The target is the F subunit of a bacterial vacuolar-type H+-transporting two-sector ATPase.

Target sequence: MKVLVIGHPEAVLGFSLTGVRGQAASTAEEVNQALDDALASKETGIILVTQDVAGLIQPRMDDLKLHSTIPLVVEIPSPAGVSADQPSLGEIVLRAIGIKL

Starting binder sequence: DSAKIVLNTLYFILPEYLKRVKKKRLEKASEEEKKKVRKKAIEQLELIEELFEKVKEGLKDKPDIADKISLLIKIVKIVIEILREN

Modelled complex:
């Protein structure tokens, strides 16, 4: 499956160094175009959208997060927010153990 | 450092996804509805696992970071196993 990162240039650059494709975007039209292209391709399994641009199209982001199974759409922090408030591995484990479906 | 930005981003993905799954109130749902939600969650967690594997491979020249991604992958696999056993 393919992965796409949309939004903040620093996030796009960082993921590109790992072989993950990205599309820098700073306007609602750019984000919407990137989403349209990724959704039409059928090859994209995950779309990561940085929150600085997700906020420009929040109703669409909320709809995709609720209704799209594949691709999985995830809003991620911008690079500055990533440094400020990172969850610990212990917090991640506790949340995972608490899953009740 | 771009590699650290990537790692820290991965640390947010799994807990943010699990919040989304937990917000679904299934306590009164039928067993068929619960099975559909679990199956969807397993498919999406498998995509998250594939993302982590891809990023880990791309950062294999930084073993301290790659090891932390391996721990995230193990956590994802545990969640998938928990969902399959319910």
């Amino acid at each position: 499956m393919k992965v796409l990162v949309i939004g903040h240039p620093e996030a796009v650059l960082g993921f590109s160094l790992t072989g993950v494709r990205g599309q820098a975007a700073s306007t609602a039209e750019e984000v919407n175009q990137a989403l349209d292209d990724a959704l039409a391709s059928k090859e994209t399994g995950i779309i990561l959208v940085t929150q600085d641009v997700a906020g420009l199209i929040q109703p669409r982001m909320d709809d995709l997060k609720l209704h799209s199974t594949i691709p999985l759409v995830v809003e991620i922090p911008s690079p500055a927010g990533v440094s400020a408030d990172q969850p610990s591995l212990g917090e991640i484990v506790l949340r995972a153990i608490g899953i009740k479906l | 450092d771009s590699a650290k930005i990537v790692l820290n981003t991965l640390y947010f993905i799994l807990p943010e996804y699990l919040k989304r799954v937990k917000k679904k109130r299934l306590e009164k749902a039928s067993e068929e509805e619960k099975k559909k939600v679990r199956k969807k969650a397993i498919e999406q967690l498998e995509l998250i696992e594939e993302l982590f594997e891809k990023v880990k491979e791309g950062l294999k020249d930084k073993p301290d970071i790659a090891d932390k991604i391996s721990l995230l992958i193990k956590i994802v696999k545990i969640v998938i196993e928990i969902l399959r056993e319910n």

Everything below, structures and binding outcomes alike, is computed; nothing has been measured in a laboratory.

Variant 1: Y11F + I48M

Both mutations fall on binder helices. Y11, on helix 1, lies against the target's Q86, L89 and I92. I48, on helix 2, rests on the target's L72. Y11F removes only a hydroxyl group, while I48M swaps a branched side chain for a longer, more flexible one.

Y11F + I48M likely makes a looser binder than the parent sequence, which stays in place. F11 keeps Q86 and I92 but loses L89, and M48 has only faint contact with I46 and L72. Perhaps the flexible methionine fills the space beside L72 less well than isoleucine, though the pair cannot be separated.

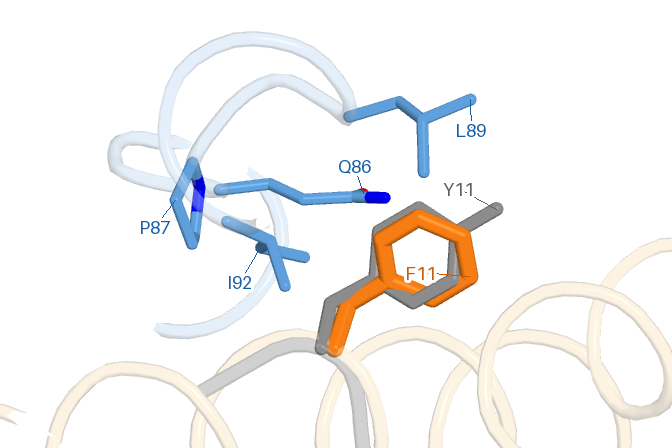
Y11F beside target residues Q86, P87, L89 and I92, with the old side chain in gray, the new one in orange and the target's residues in blue. Here and below, any dashes link polar atoms that lie close in one sampled model; some don't hold up in repeat predictions, and the text doesn't count them.

Variant 2: I5W + I48V

I5 sits near the start of helix 1 and touches the target's P79. The mutation to tryptophan brings a large aromatic ring. On helix 2, I48V trims one carbon from the residue that rests on L72.

On the matter of I5W + I48V, predicted binding suffers, and the parent sequence is kept. W5 actually gains ground, reaching A11 and F15 as well as P79. V48, however, keeps only weak contact with I46 and L72. The shorter valine may cost some packing there, but the contacts do not settle which mutation matters more.

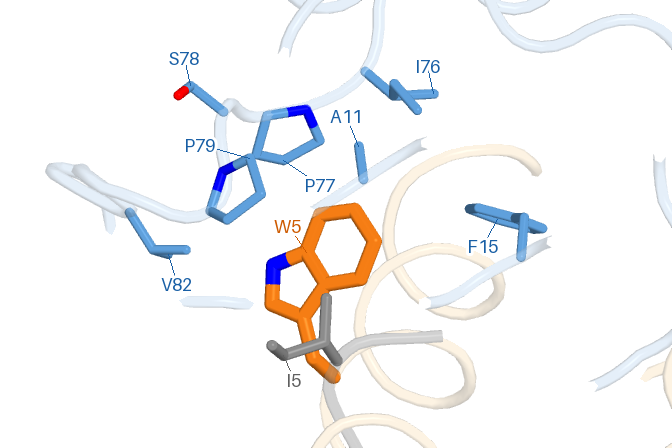
I5W near target residues A11, F15, I76, P77, S78, P79 and V82.

Variant 3: V37L + N86H

These mutations concern the far end of the target's chain. V37, on helix 2, packs against L101, the target's last residue. N86, the binder's own last residue, only grazes L101.

The V37L + N86H variant's engagement with the target likely remains steady, so the parent sequence does not change. L37 loses its contact with L101, and H86 touches that residue as lightly as asparagine did. Elsewhere, the binder's K24 gains a hydrogen bond to the backbone of K65 while R20 loses one, so gains and losses may roughly cancel.

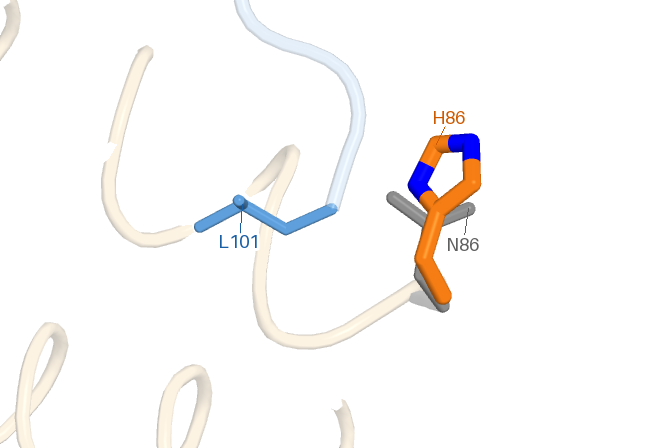
N86H beside target residue L101.

Variant 4: I13L + A41K

I13, in the middle of helix 1, packs against L48 and I76 on the target's strands. I13L keeps the size and greasiness but moves the branch point. On helix 2, A41 barely reaches L101, and A41K gives it a long, charged side chain.

I13L + A41K likely makes a looser binder, and the parent sequence stands. L13 holds on to L48 but loses I76. K41 does reach L101, yet the binder's V21 and L26 both lose that same residue. One reading is that leucine's different shape suits this strand surface less well, with A41K's share unknown.

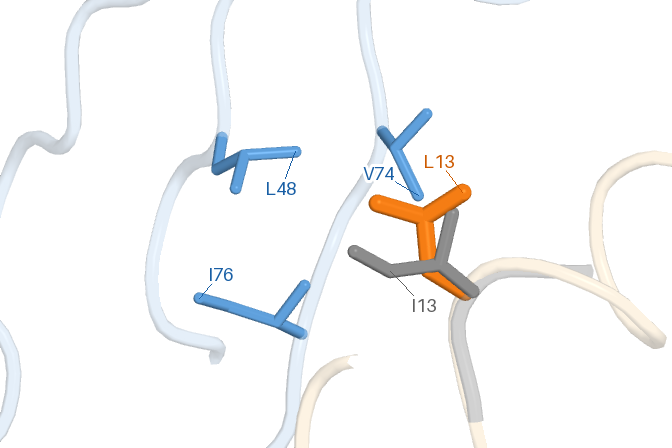
I13L against target residues L48, V74 and I76.

Variant 5: G58A + L72M

G58, late in helix 2, lies close to the target's L17 and T18 without packing firmly. G58A adds a single methyl group. L72, on helix 3, is loosely placed near L89 and I92, and L72M makes it more flexible.

On the matter of G58A + L72M, predicted binding suffers badly, and the parent sequence is retained. A58 gains contact with T18, while M72 loses the target altogether. Y11 also gives up I92, and I13 gives up I76. The local changes are small for so large a drop, so the contacts explain it only in part.

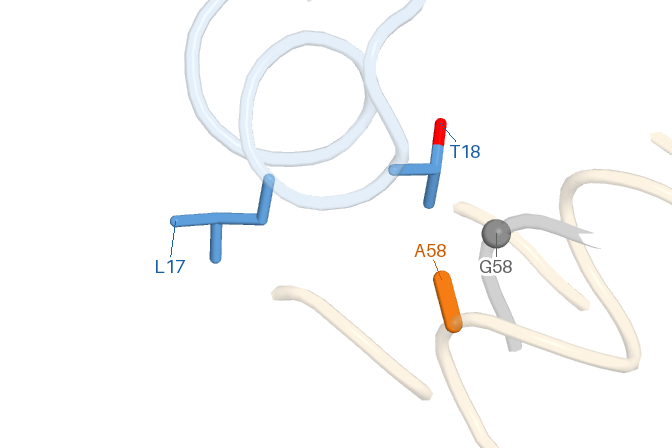
G58A near target residues L17 and T18.

Variant 6: L18M + A41I

L18, on helix 1, packs against R95, A96 and I99 on the target's last helix and the tail that follows it. L18M replaces a compact greasy side chain with a flexible one. A41I puts a bulky greasy residue where alanine only brushes L101.

The L18M + A41I variant's engagement with the target likely fades sharply, so the parent sequence remains. M18 keeps I99 but loses R95 and A96. I41 now packs against L101, as V21 ceases to do so. The lost contacts around position 18 may contribute, but A41I could share the blame.

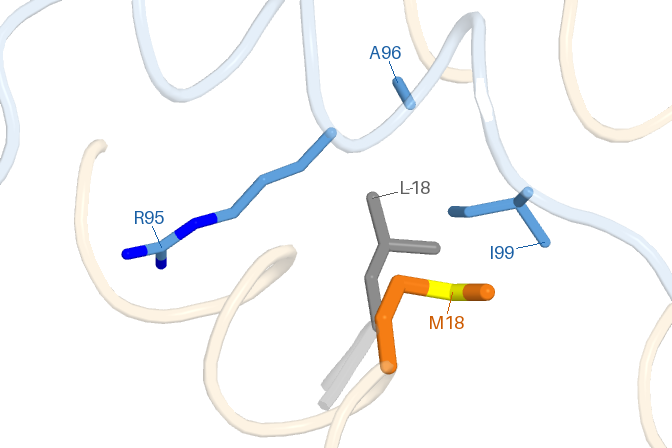
L18M beside target residues R95, A96 and I99.

Variant 7: L10I + I13L

Here two neighbors on helix 1 trade one greasy shape for another. L10 packs against the target's F15, and I13 against L48 and I76.

L10I + I13L likely makes a much looser binder, and the parent sequence is unchanged. I10 no longer touches the target, and L13 only skims L48 and V74. The binder's F12 also loses V82, D85 and Q86. Greasiness is preserved at both positions, so side-chain shape probably matters here, although the two effects cannot be told apart.

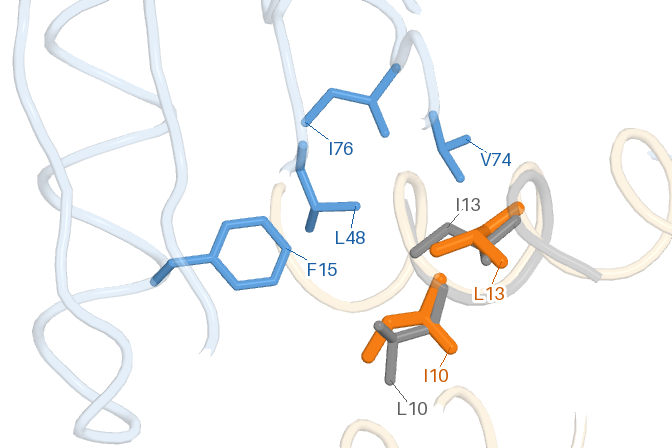
L10I and I13L near target residues F15, L48, V74 and I76.

Variant 8: I5Y + E43I

I5 touches P79 from the start of helix 1. I5Y introduces an aromatic ring with a polar hydroxyl. E43, on helix 2, hovers near the target's T69, and E43I exchanges its negative charge for a greasy side chain.

On the matter of I5Y + E43I, predicted binding improves, and this variant becomes the parent sequence. Y5 packs against A11, F15, S78, P79 and V82 and hydrogen-bonds to the backbone of P77. I43 packs against T69 and I70. Tyrosine plausibly suits this site by combining a broad ring with a polar group, but E43I may also help.

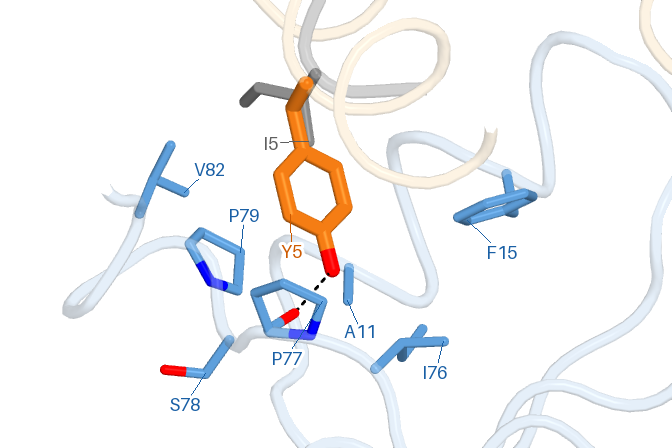
I5Y among target residues A11, F15, I76, P77, S78, P79 and V82.

Variant 9: L18K + L83F

In the current parent sequence, L18 packs against A96 and I99. L18K makes this position long and positively charged. L83, near the end of helix 3, packs against L101, and L83F replaces it with an aromatic ring.

The L18K + L83F variant's engagement with the target likely fades, and the parent sequence is kept. K18 touches only G98, and F83 touches nothing on the target. A charged lysine is probably a poor substitute for leucine against A96 and I99, though losing L83's contact may matter too.

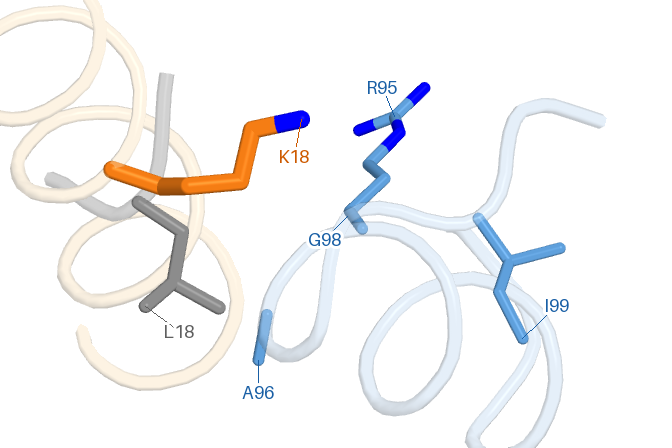
L18K beside target residues R95, A96, G98 and I99.

Variant 10: Y5S + L72F

Y5 now makes the broad set of contacts described above, including its hydrogen bond to the backbone of P77. Y5S cuts it down to a small polar residue. L72, on helix 3, packs against L89, and L72F enlarges it.

Y5S + L72F likely makes a much looser binder, so the parent sequence holds. S5 barely meets P79 and loses the hydrogen bond, while F72 still packs against L89. Serine is probably too small to replace the tyrosine's contacts, but L72F is not cleared.

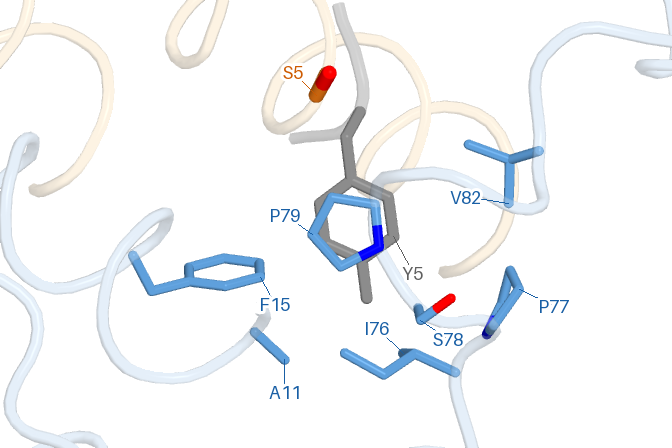
Y5S near target residues A11, F15, I76, P77, S78, P79 and V82.

Variant 11: Y11M + K54Q

Y11 packs against L89 in the parent sequence, and Y11M swaps its ring for a flexible greasy chain. K54, on helix 2, packs against V20, and K54Q removes its positive charge while keeping it polar.

On the matter of Y11M + K54Q, predicted binding is unaffected, and the parent sequence stays. M11 packs against S88, L89 and I92, and Q54 trades V20 for a hydrogen bond to the backbone of M1. Methionine may serve here because it is still greasy and long enough to cover L89.

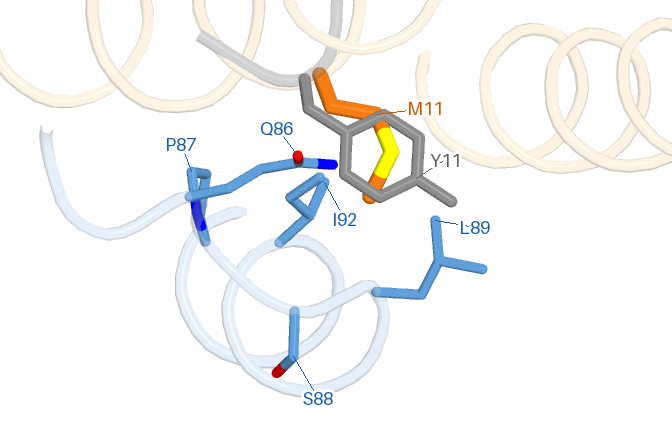
Y11M beside target residues Q86, P87, S88, L89 and I92.

Variant 12: P15D + N86Q

P15, on helix 1, packs against I92, close to the target's positively charged R95. P15D places a negative charge there. At the binder's end, N86 only grazes K100, and N86Q lengthens the side chain while keeping its amide.

The P15D + N86Q variant's engagement with the target likely intensifies, and this becomes the new parent sequence. D15 forms a salt bridge with R95 and also packs against P87 and I92. Q86 hydrogen-bonds to the backbone of I99 and L101 and packs against K100. Opposite charges at D15 and R95 offer a plausible reason, but the pair does not show how much each mutation adds.

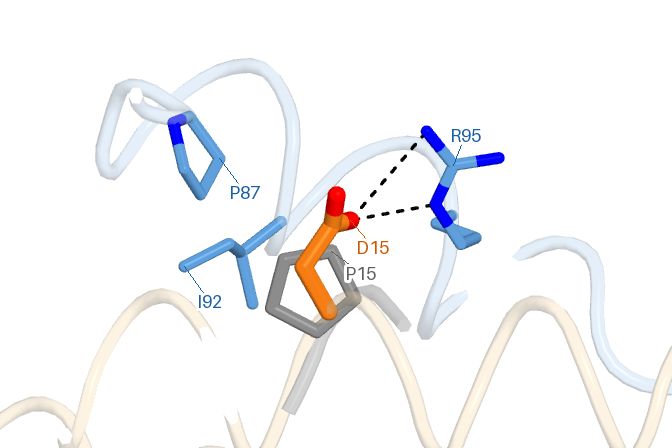
P15D facing target residues P87, I92 and R95.

Variant 13: S2L + G58A

S2, near the start of helix 1, weakly approaches G14 and L17, and S2L makes it greasy and larger. G58, on helix 2, sits close to L17 and T18, and G58A adds a methyl group.

S2L + G58A likely makes a binder neither tighter nor looser than the parent sequence, which carries on. L2 packs against L13, G14 and L17, and A58 against T18. The added greasy contacts bring no predicted gain, and the contacts do not say why.

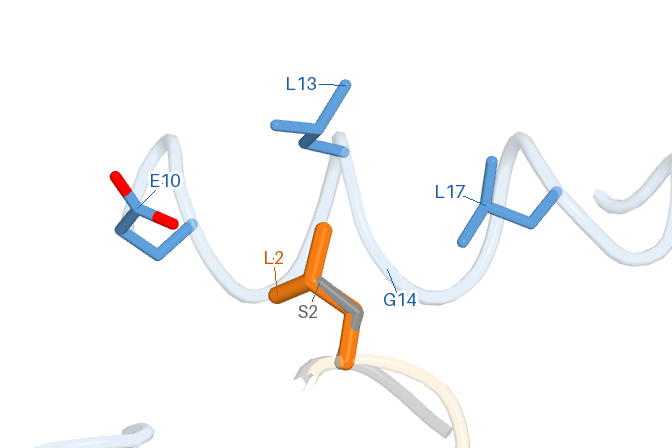
S2L near target residues E10, L13, G14 and L17.

Variant 14: L45Y + E50A

L45, on helix 2, makes no steady contact with the target, and L45Y gives it a larger aromatic side chain. Also on helix 2, E50 packs against M1 and hydrogen-bonds to its backbone. E50A removes nearly all of that side chain.

On the matter of L45Y + E50A, predicted binding suffers, and the parent sequence is retained. Y45 picks up I99, but A50 barely meets M1. Alanine cannot make the side-chain hydrogen bond that glutamate did, which may explain part of the loss.

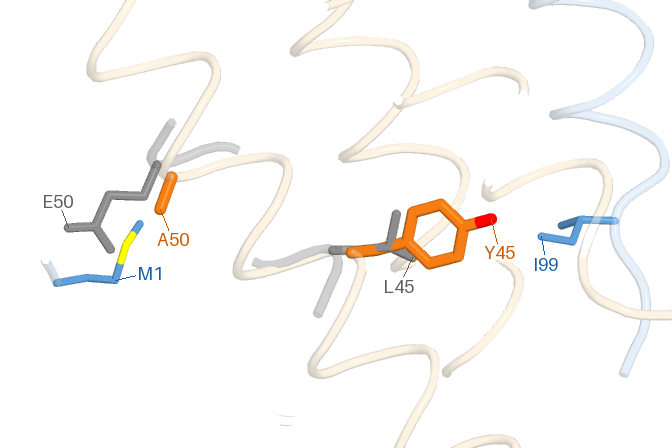
L45Y and E50A near target residues I99 and M1.

Variant 15: A3P + I78M

Neither A3, on helix 1, nor I78, on helix 3, steadily touches the target. A3P introduces a rigid residue, and I78M a longer, more flexible one.

The A3P + I78M variant's engagement with the target likely remains steady, leaving the parent sequence as it was. P3 still touches nothing, while M78 reaches I97. Since neither original side chain contributes direct contacts, there is probably little to lose.

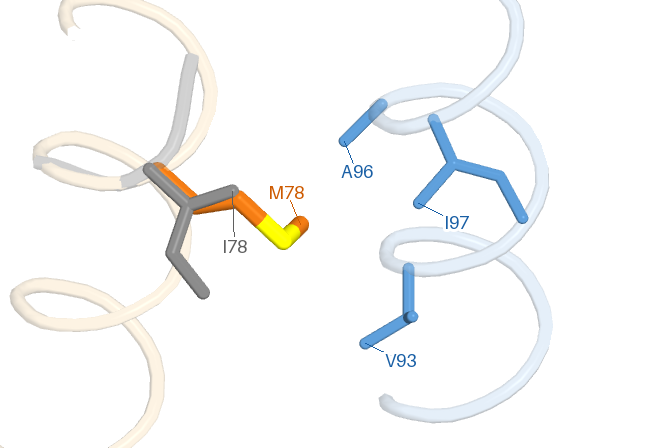
I78M near target residues V93, A96 and I97.

Variant 16: V6F + I48W

V6, on helix 1, packs against G14 and F15, and V6F replaces it with a larger ring. I48, on helix 2, packs against L72, and I48W installs the bulkiest side chain of all.

V6F + I48W likely makes a much looser binder, and the parent sequence survives. F6 packs against F15 and T18, while W48 spreads over I46, L48, L72 and V74. Yet Y5 loses F15, Y17 loses L72, and R20 loses its hydrogen bond to the backbone of V73. The new bulk may be displacing neighbors that already fit.

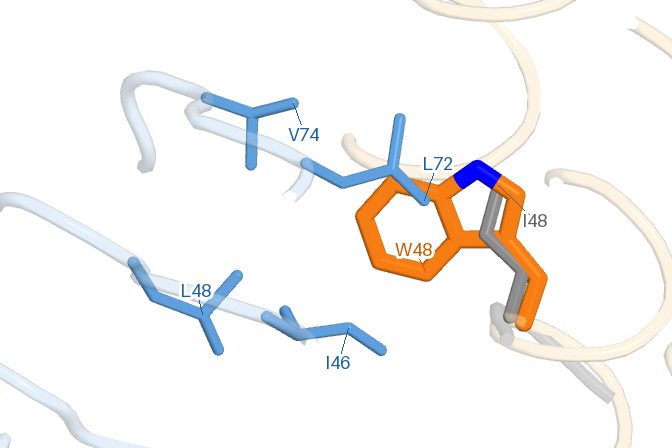
I48W against target residues I46, L48, L72 and V74.

Variant 17: V37Y + V55I

Both mutations enlarge valines on helix 2. V37 packs against L101, and V55 against T18.

On the matter of V37Y + V55I, predicted binding is unaffected, and the parent sequence is unchanged. Y37 only brushes L101, whereas I55 packs against F15, T18 and V20. The extra greasy contact from I55 may offset what is lost at position 37.

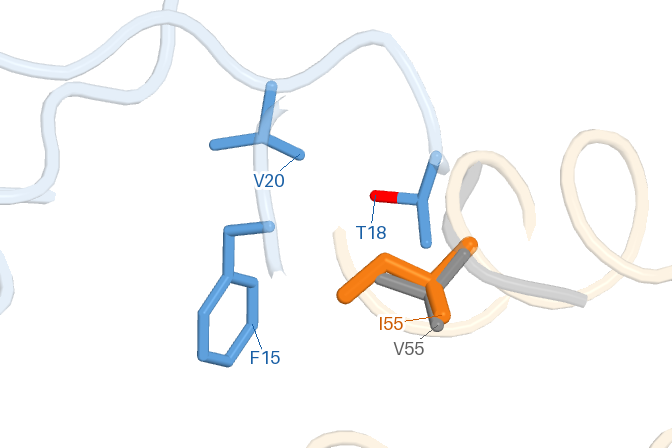
V55I beside target residues F15, T18 and V20.

The final design

The best design is therefore the parent sequence set by variant 12. It carries I5Y, E43I, P15D and N86Q, and is predicted to bind better than the starting design.

Final binder sequence: DSAKYVLNTLYFILDEYLKRVKKKRLEKASEEEKKKVRKKAIIQLELIEELFEKVKEGLKDKPDIADKISLLIKIVKIVIEILREQ

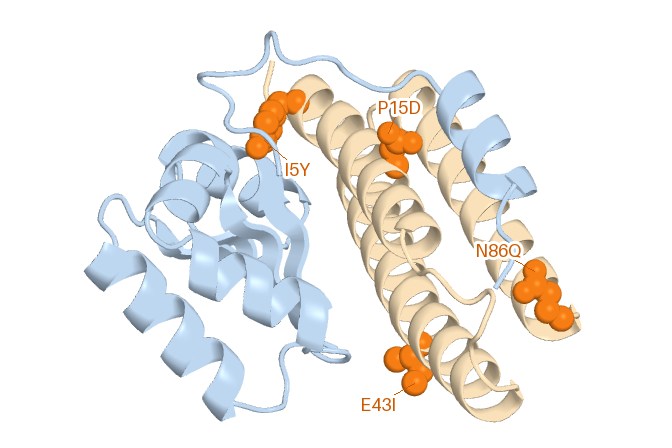
The whole final complex, with the target in pale blue, the binder in pale orange and the side chains that differ from the start as orange spheres.

What this target wants from a binder

The predictions favor a mostly greasy binder face with a few well-placed polar groups. Near F15, P77 and P79, position 5 favors tyrosine: it appears in the improved pair, while the tryptophan and serine pairs both fall behind. Near R95, position 15 appears to suit a negative charge, and at the target's tail, position 86 appears to suit glutamine. Those two arrive together, so their shares are unknown, as is that of isoleucine at position 43, which arrives with Y5.

Along the target's strands, the predictions favor keeping isoleucine at positions 13 and 48. Both pairs with I13L lose ground, as do all three that change I48, whether to a smaller, more flexible or bulkier residue. Leucine looks best kept at position 18, where methionine and lysine both appear in weaker pairs, and glutamate at position 50 is worth keeping for its bond to M1. Each of these lessons rests on paired mutations, so each keeps some doubt.

Other positions look forgiving. Position 37 accepts leucine or tyrosine, and position 55 accepts isoleucine, without predicted harm. G58A falls in one very poor pair and one neutral pair, so it is unlikely to be harmful by itself. The main things to avoid are a lysine against A96 and I99, a small residue in place of Y5, and extra bulk where the fit is already close. New contacts alone are a poor guide: several variants gain them and are still predicted to bind less well.